How does a binder grip a surface where aromatic rings and proline sit among charges of both signs? It has to cover the greasy parts while finding partners for charged groups and exposed backbone. Here a nanobody faces that problem on a DUF7352 domain-containing protein from Pseudomonadota.

Target: MRIWKFPLVVTDRQSVLMPAGANLLDVQMQGDECCLWALCDEKAPLSTRHLAMYGTGNPMPDNPGKYVATFQMRGGSLVFHAFESPDLTYTGH

Starting nanobody: QVQLQESGGGLVQAGGSLRLSCAVSGIIFSILAAYWYRQAPGKQRELVAIIFSDGHAKYADSAKGRFTISRDNTKNTVYLQMDNLKPEDTAVYYCNADVDDLLYWGQGTQVTVSS

Here is the predicted structure of the unmutated complex.
Amino acid sequence: MRIWKFPLVVTDRQSVLMPAGANLLDVQMQGDECCLWALCDEKAPLSTRHLAMYGTGNPMPDNPGKYVATFQMRGGSLVFHAFESPDLTYTGH
Amino acid sequence: QVQLQESGGGLVQAGGSLRLSCAVSGIIFSILAAYWYRQAPGKQRELVAIIFSDGHAKYADSAKGRFTISRDNTKNTVYLQMDNLKPEDTAVYYCNADVDDLLYWGQGTQVTVSS
């Protein structure tokens, strides 16, 4: 198990491949790079994780998923909240 | 400062092979992890392969069995061996690395696979 860093794009939704079962720890800017830290099992196969980013004050969906982190850009003038989006293929009968 | 320079891209016929290289300069401590990403026109950038500092490699499903990521720590170089290339592998390939606990990107190298 090790903590690894993955690049993100600052955008509404994205998919990230990482070792399966990774525990998402934080999202922060390092200079101009948006980074996701996750606790990973290097032996696990890759799987897709879905992230969403919301600005403060923007409308939220009814089920935004699991909160991951809040991060700032432009010296604090832009603030985003990252969530792990729920699986869109679930059978919620 | 730290710089990544990709090479080895080009035009190749389907079924052929290419070896991409990513030379990393300006390292103070180490390359902690290295990645190959690719981006086709009109598509989202996607991870192709990871190599961790302990030498474990992981591959996206599209790359398994055809691509091999490796590293030579004496040359500070990361490689992607691409075999049995298909037209859908056509993309710009980017080296990405966690060097001294910061992420760096190369400029990208074009790979074009003709049928």

All structures and outcomes here are computed predictions, plausible but untested by experiment. Numbering is sequential along each chain rather than by an antibody scheme, and residues belong to the binder unless marked as the target's. Each step is compared with the working design, the best so far.

## Step 1: Positions 35, 53 and 96

Y35 in CDR1 hydrogen-bonds to the backbone of target K5 and rests against target F6. S53 grazes target R2 and W4, and N96 grazes target P7. What does Y35→G + S53→D + N96→R do?

Result: The predicted effect is strongly negative, and no reliable binding arrangement emerges. Losing the tyrosine may matter, but the edits cannot be separated.

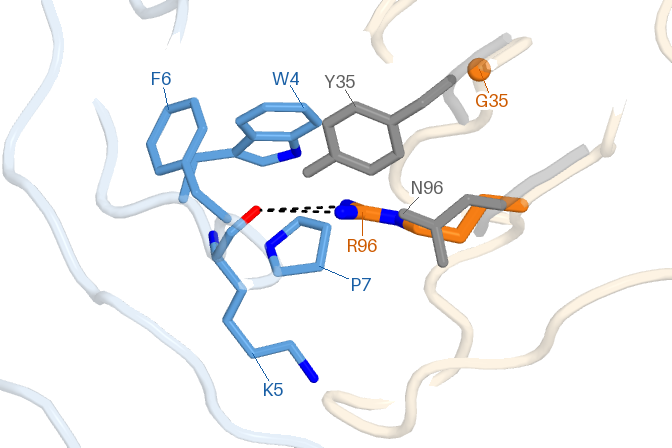
Y35→G and N96→R near target W4, K5, F6 and P7, with old side chains gray, new ones orange and target residues blue. Throughout, dashed lines are the polar contacts of just the one model drawn; the text counts only contacts that most of the models share.

## Step 2: Position 98

D98 in CDR3 only brushes target K5. What follows from D98→N, which keeps the shape but removes the charge?

Result: The edit is predicted to be severely damaging, leaving the nanobody's placement uncertain. So faint a contact hardly explains this, though attraction to the lysine might contribute.

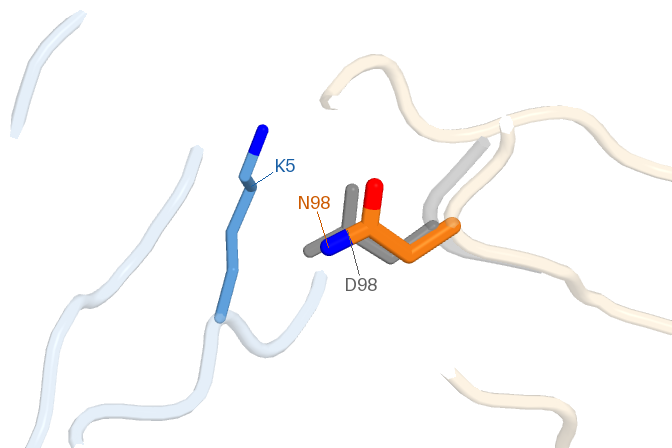
D98→N beside target K5.

## Step 3: Three aromatic positions

Y35 meets target K5 and F6. In CDR2, F52 lies against target W4 and E42, while Y59 skims target L46. How does Y35→N + F52→H + Y59→L fare?

Result: A large negative effect is predicted, with no dependable complex. Smaller, more polar residues at 35 and 52 may sacrifice aromatic packing.

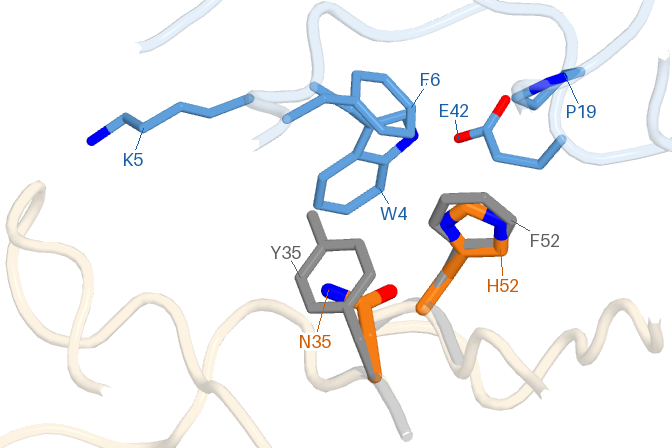
F52→H and Y35→N, overlaid on the earlier design's pose, near target W4, K5, F6 and E42.

## Step 4: Position 58

K58 in CDR2 lies along target K43, A44 and L46, hydrogen-bonding to the backbone of the first. Does K58→R make a difference?

Result: The predicted effect is positive, and the edit joins the working design. R58 hydrogen-bonds to the backbone of target E42, K43 and A44, probably because its broad guanidinium group reaches more carbonyls than lysine can. I50 also gains contact with target L46, and F52 with target P19.

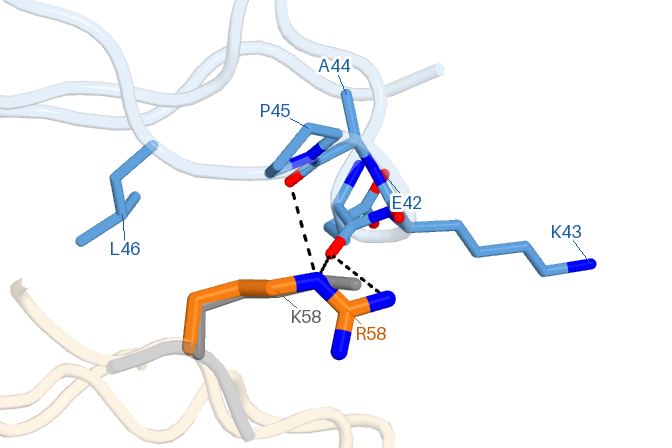
K58→R beside target E42, K43, A44, P45 and L46.

## Step 5: Positions 56 and 102

H56 in CDR2 touches target E42 and K43, and L102 in CDR3 touches target Q30. What comes of H56→F + L102→R?

Result: The pair is predicted to be advantageous and is carried forward. F56 still meets target E42, and R102 target Q30. F52 now reaches target R2, D54 forms a salt bridge with it, and I50 shifts from target L46 to W4. These gains may outweigh the packing lost between A33 and target W4 and between Y35 and target F6.

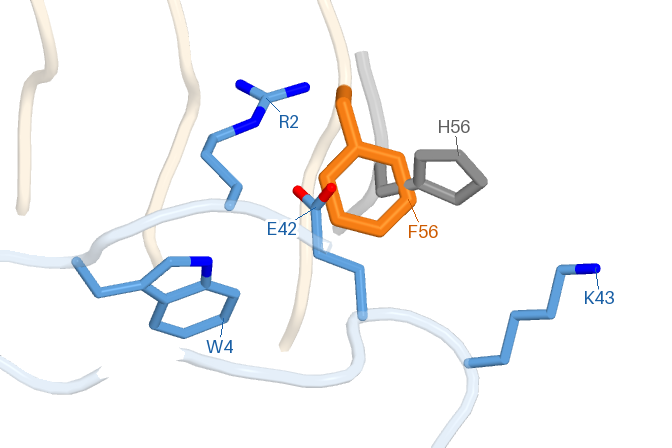
H56→F among target R2, W4, E42 and K43.

## Step 6: Glycine at 52

F52 now rests against target R2 and W4. What happens with F52→G?

Result: This is predicted to be highly damaging. Glycine scarcely reaches target W4, and new contacts by I50, F56 and R58 apparently cannot replace the ring.

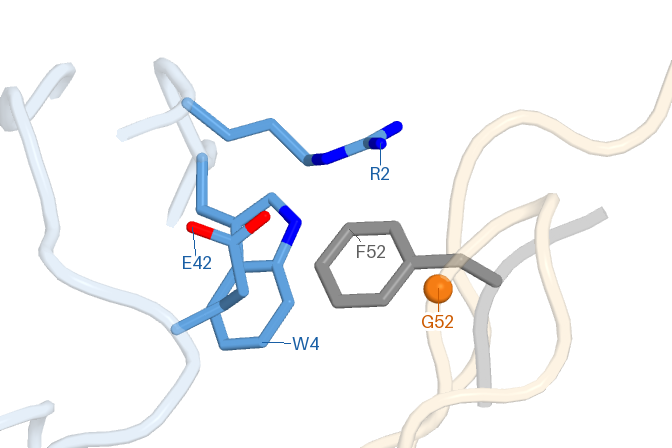
F52→G near target R2, W4 and E42.

## Step 7: Glycine at 58

R58 now contacts target W4 and L46 and hydrogen-bonds to the backbone of target E42 and A44. Where does R58→G lead?

Result: The predicted effect is sharply negative. G58 makes no lasting contact, suggesting that the arginine serves as an anchor.

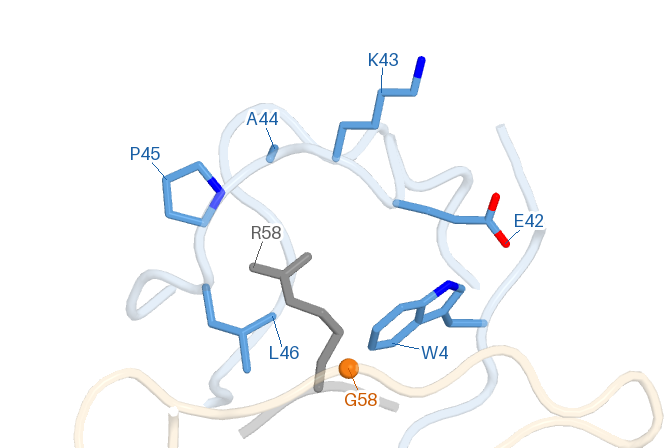
R58→G with target W4 and E42 through L46.

## Step 8: Position 102

R102 leans on target Q30. How does R102→S compare?

Result: Serine is predicted to be damaging. It only grazes target K5 and Q30, so this position probably benefits from a longer side chain.

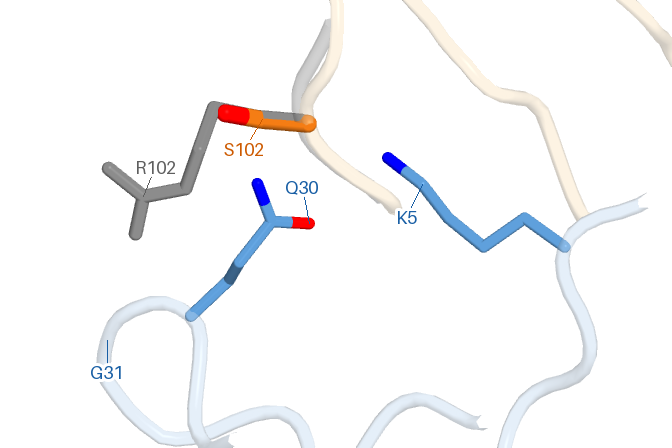
R102→S near target K5, Q30 and G31.

## Step 9: Across CDR2

F52 covers target R2 and W4, D54 pairs with target R2, and R58 meets target W4, E42, A44 and L46. What about F52→Q + D54→G + R58→Y?

Result: Together they are predicted to be very damaging. No convincing complex forms, perhaps because packing, charge pairing and backbone hydrogen bonds all change at once.

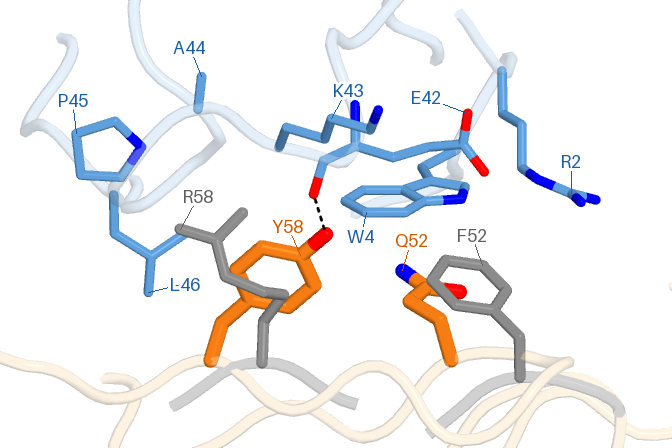
R58→Y and F52→Q near target R2, W4 and E42 through L46.

## Step 10: Valine at 52

F52→V puts a short, branched hydrophobe where the ring meets target R2 and W4. What should we expect?

Result: The predicted effect is strongly negative. Valine keeps contact with target W4 but not R2, probably for lack of reach. F56 and R58 gain contact with target K43, without making up the difference.

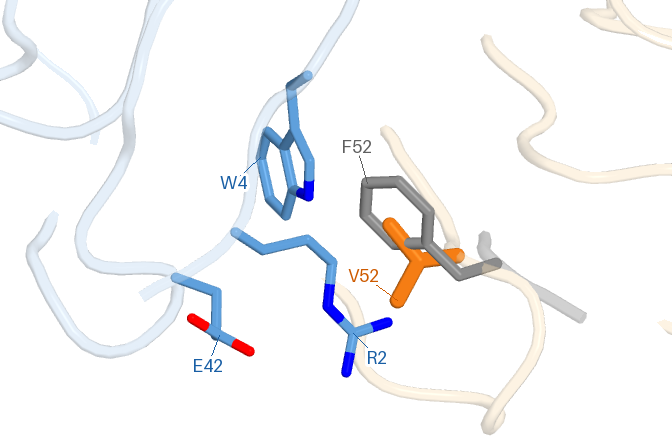
F52→V near target R2, W4 and E42.

## Step 11: Methionine at 52

F52→M offers target R2 and W4 a long, flexible hydrophobe in place of the ring. How is it received?

Result: Methionine is predicted to be damaging, though less so than valine or glycine. It retains both contacts, suggesting that reach helps and that a flat ring fits better still.

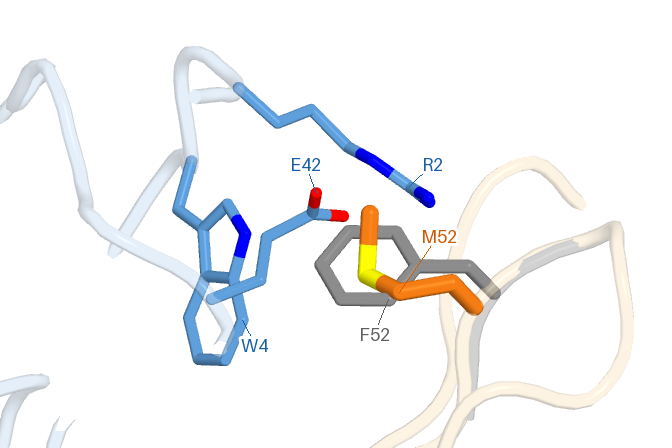
F52→M near target R2, W4 and E42.

## Step 12: Positions 58, 59 and 103

R58 bonds to the backbone of target E42 and A44, Y59 skims target L46, and L103 in CDR3 nestles among target K5, P7, E33 and C35. What does R58→G + Y59→R + L103→I bring?

Result: The predicted effect is large and negative, with no trustworthy placement. Given step 7, R58→G could suffice, so we learn little about the other edits.

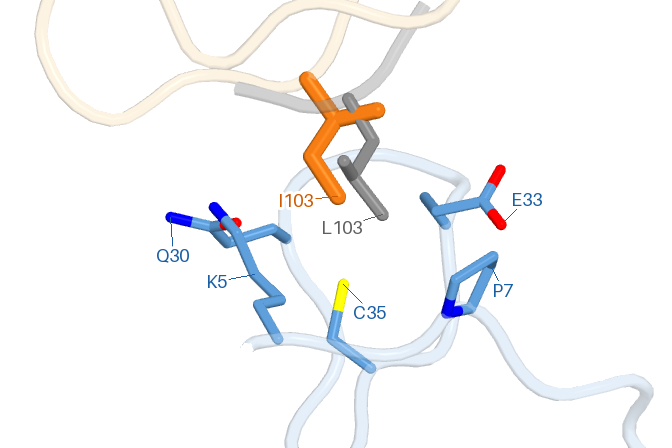
L103→I among target K5, P7, Q30, E33 and C35.

## Step 13: Position 54

D54 forms a salt bridge with target R2. What if D54→W presents an aromatic face instead?

Result: Tryptophan is predicted to be severely damaging, and the binding geometry becomes uncertain. The lost charge pair, the added bulk or both may be responsible.

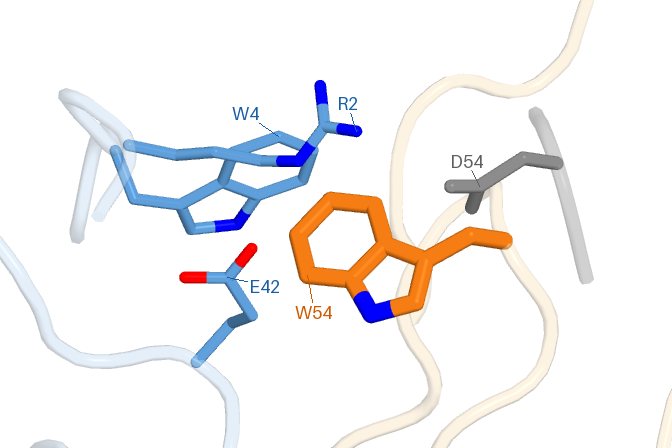
D54→W near target R2, W4 and E42.

## Step 14: Positions 50 and 98

I50 in CDR2 touches target W4, and D98 now lies against target K5 in a salt bridge. How does I50→N + D98→G turn out?

Result: A strongly negative effect is predicted, without a credible complex. Lost hydrophobic cover or a more flexible CDR3 could contribute, but neither edit is isolated.

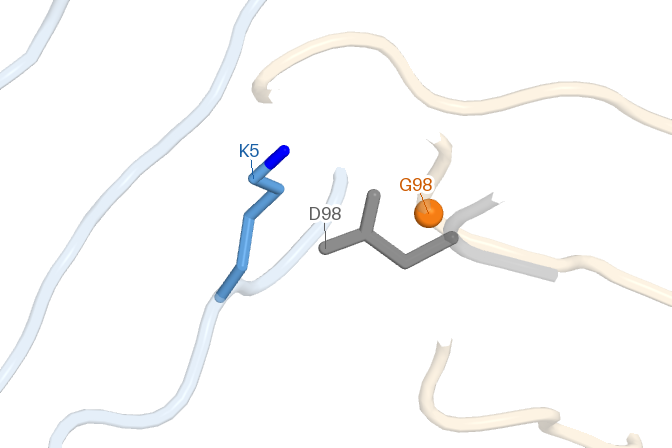
D98→G, overlaid on the earlier design's pose, beside target K5.

## Step 15: Positions 29, 98 and 100

D98 pairs with target K5, while F29 in CDR1 and D100 in CDR3 have no consistent partner on the target. What follows from F29→Y + D98→N + D100→N?

Result: The combination is predicted to be advantageous and enters the working design. N98 only brushes target K5, Y35 gains packing against that lysine, and Y29 and N100 remain unengaged. These contacts do not readily explain the gain. The contrast with step 2 suggests that the effect of D98→N depends on the surrounding sequence.

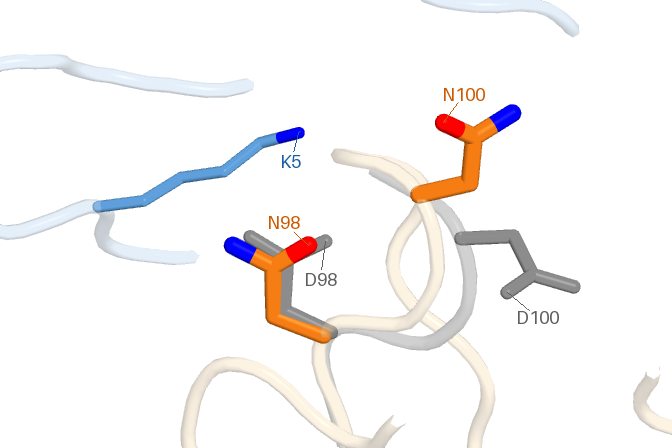
D98→N and D100→N with target K5.

## Step 16: Positions 52 and 103

F52 contacts target R2 and W4, and L103 contacts target K5, P7 and C35. What does F52→I + L103→Y do?

Result: The pair is predicted to be highly damaging, leaving no reliable arrangement. Isoleucine may share valine's limited reach, and tyrosine may crowd its neighbors.

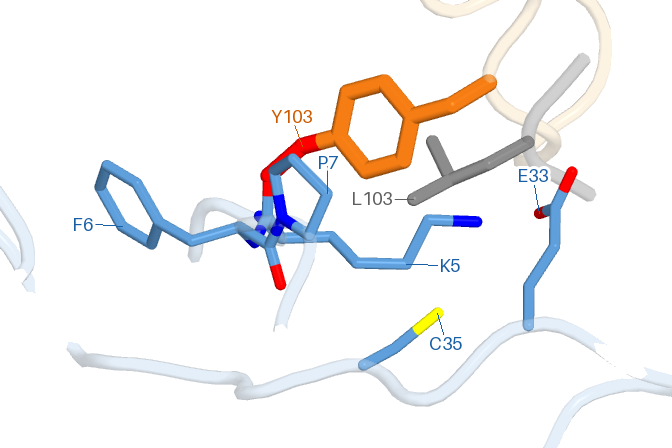
L103→Y among target K5, F6, P7, E33 and C35.

## What the target wants

The best design comes from step 15 and carries F29→Y + H56→F + K58→R + D98→N + D100→N + L102→R. Relative to the start, the predicted effect is strongly positive.

Final nanobody: QVQLQESGGGLVQAGGSLRLSCAVSGIIYSILAAYWYRQAPGKQRELVAIIFSDGFARYADSAKGRFTISRDNTKNTVYLQMDNLKPEDTAVYYCNANVNDRLYWGQGTQVTVSS

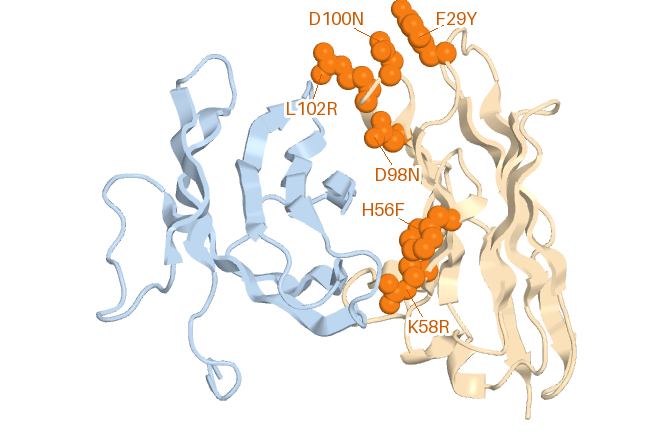
The final complex, with the target pale blue, the binder pale orange and side chains changed from the start as orange spheres.

In CDR2, the predictions favor phenylalanine at 52 against target R2 and W4, aspartate at 54 for target R2, and arginine at 58 for the backbone of target E42 and A44. I50 and F56 add packing nearby.

In CDR3, they favor a long side chain such as R102 beside target Q30. The modelled interface also pairs D101 with target K5, bonds Y35 to that lysine's backbone, and gathers Y37, L103 and W105 around target P7, though none of these is tested alone.

The predictions argue against shrinking 52, 58 or 102, or placing tryptophan at 54. Removing the charge at 98 is favored only in combination, so it needs judging afresh in each design.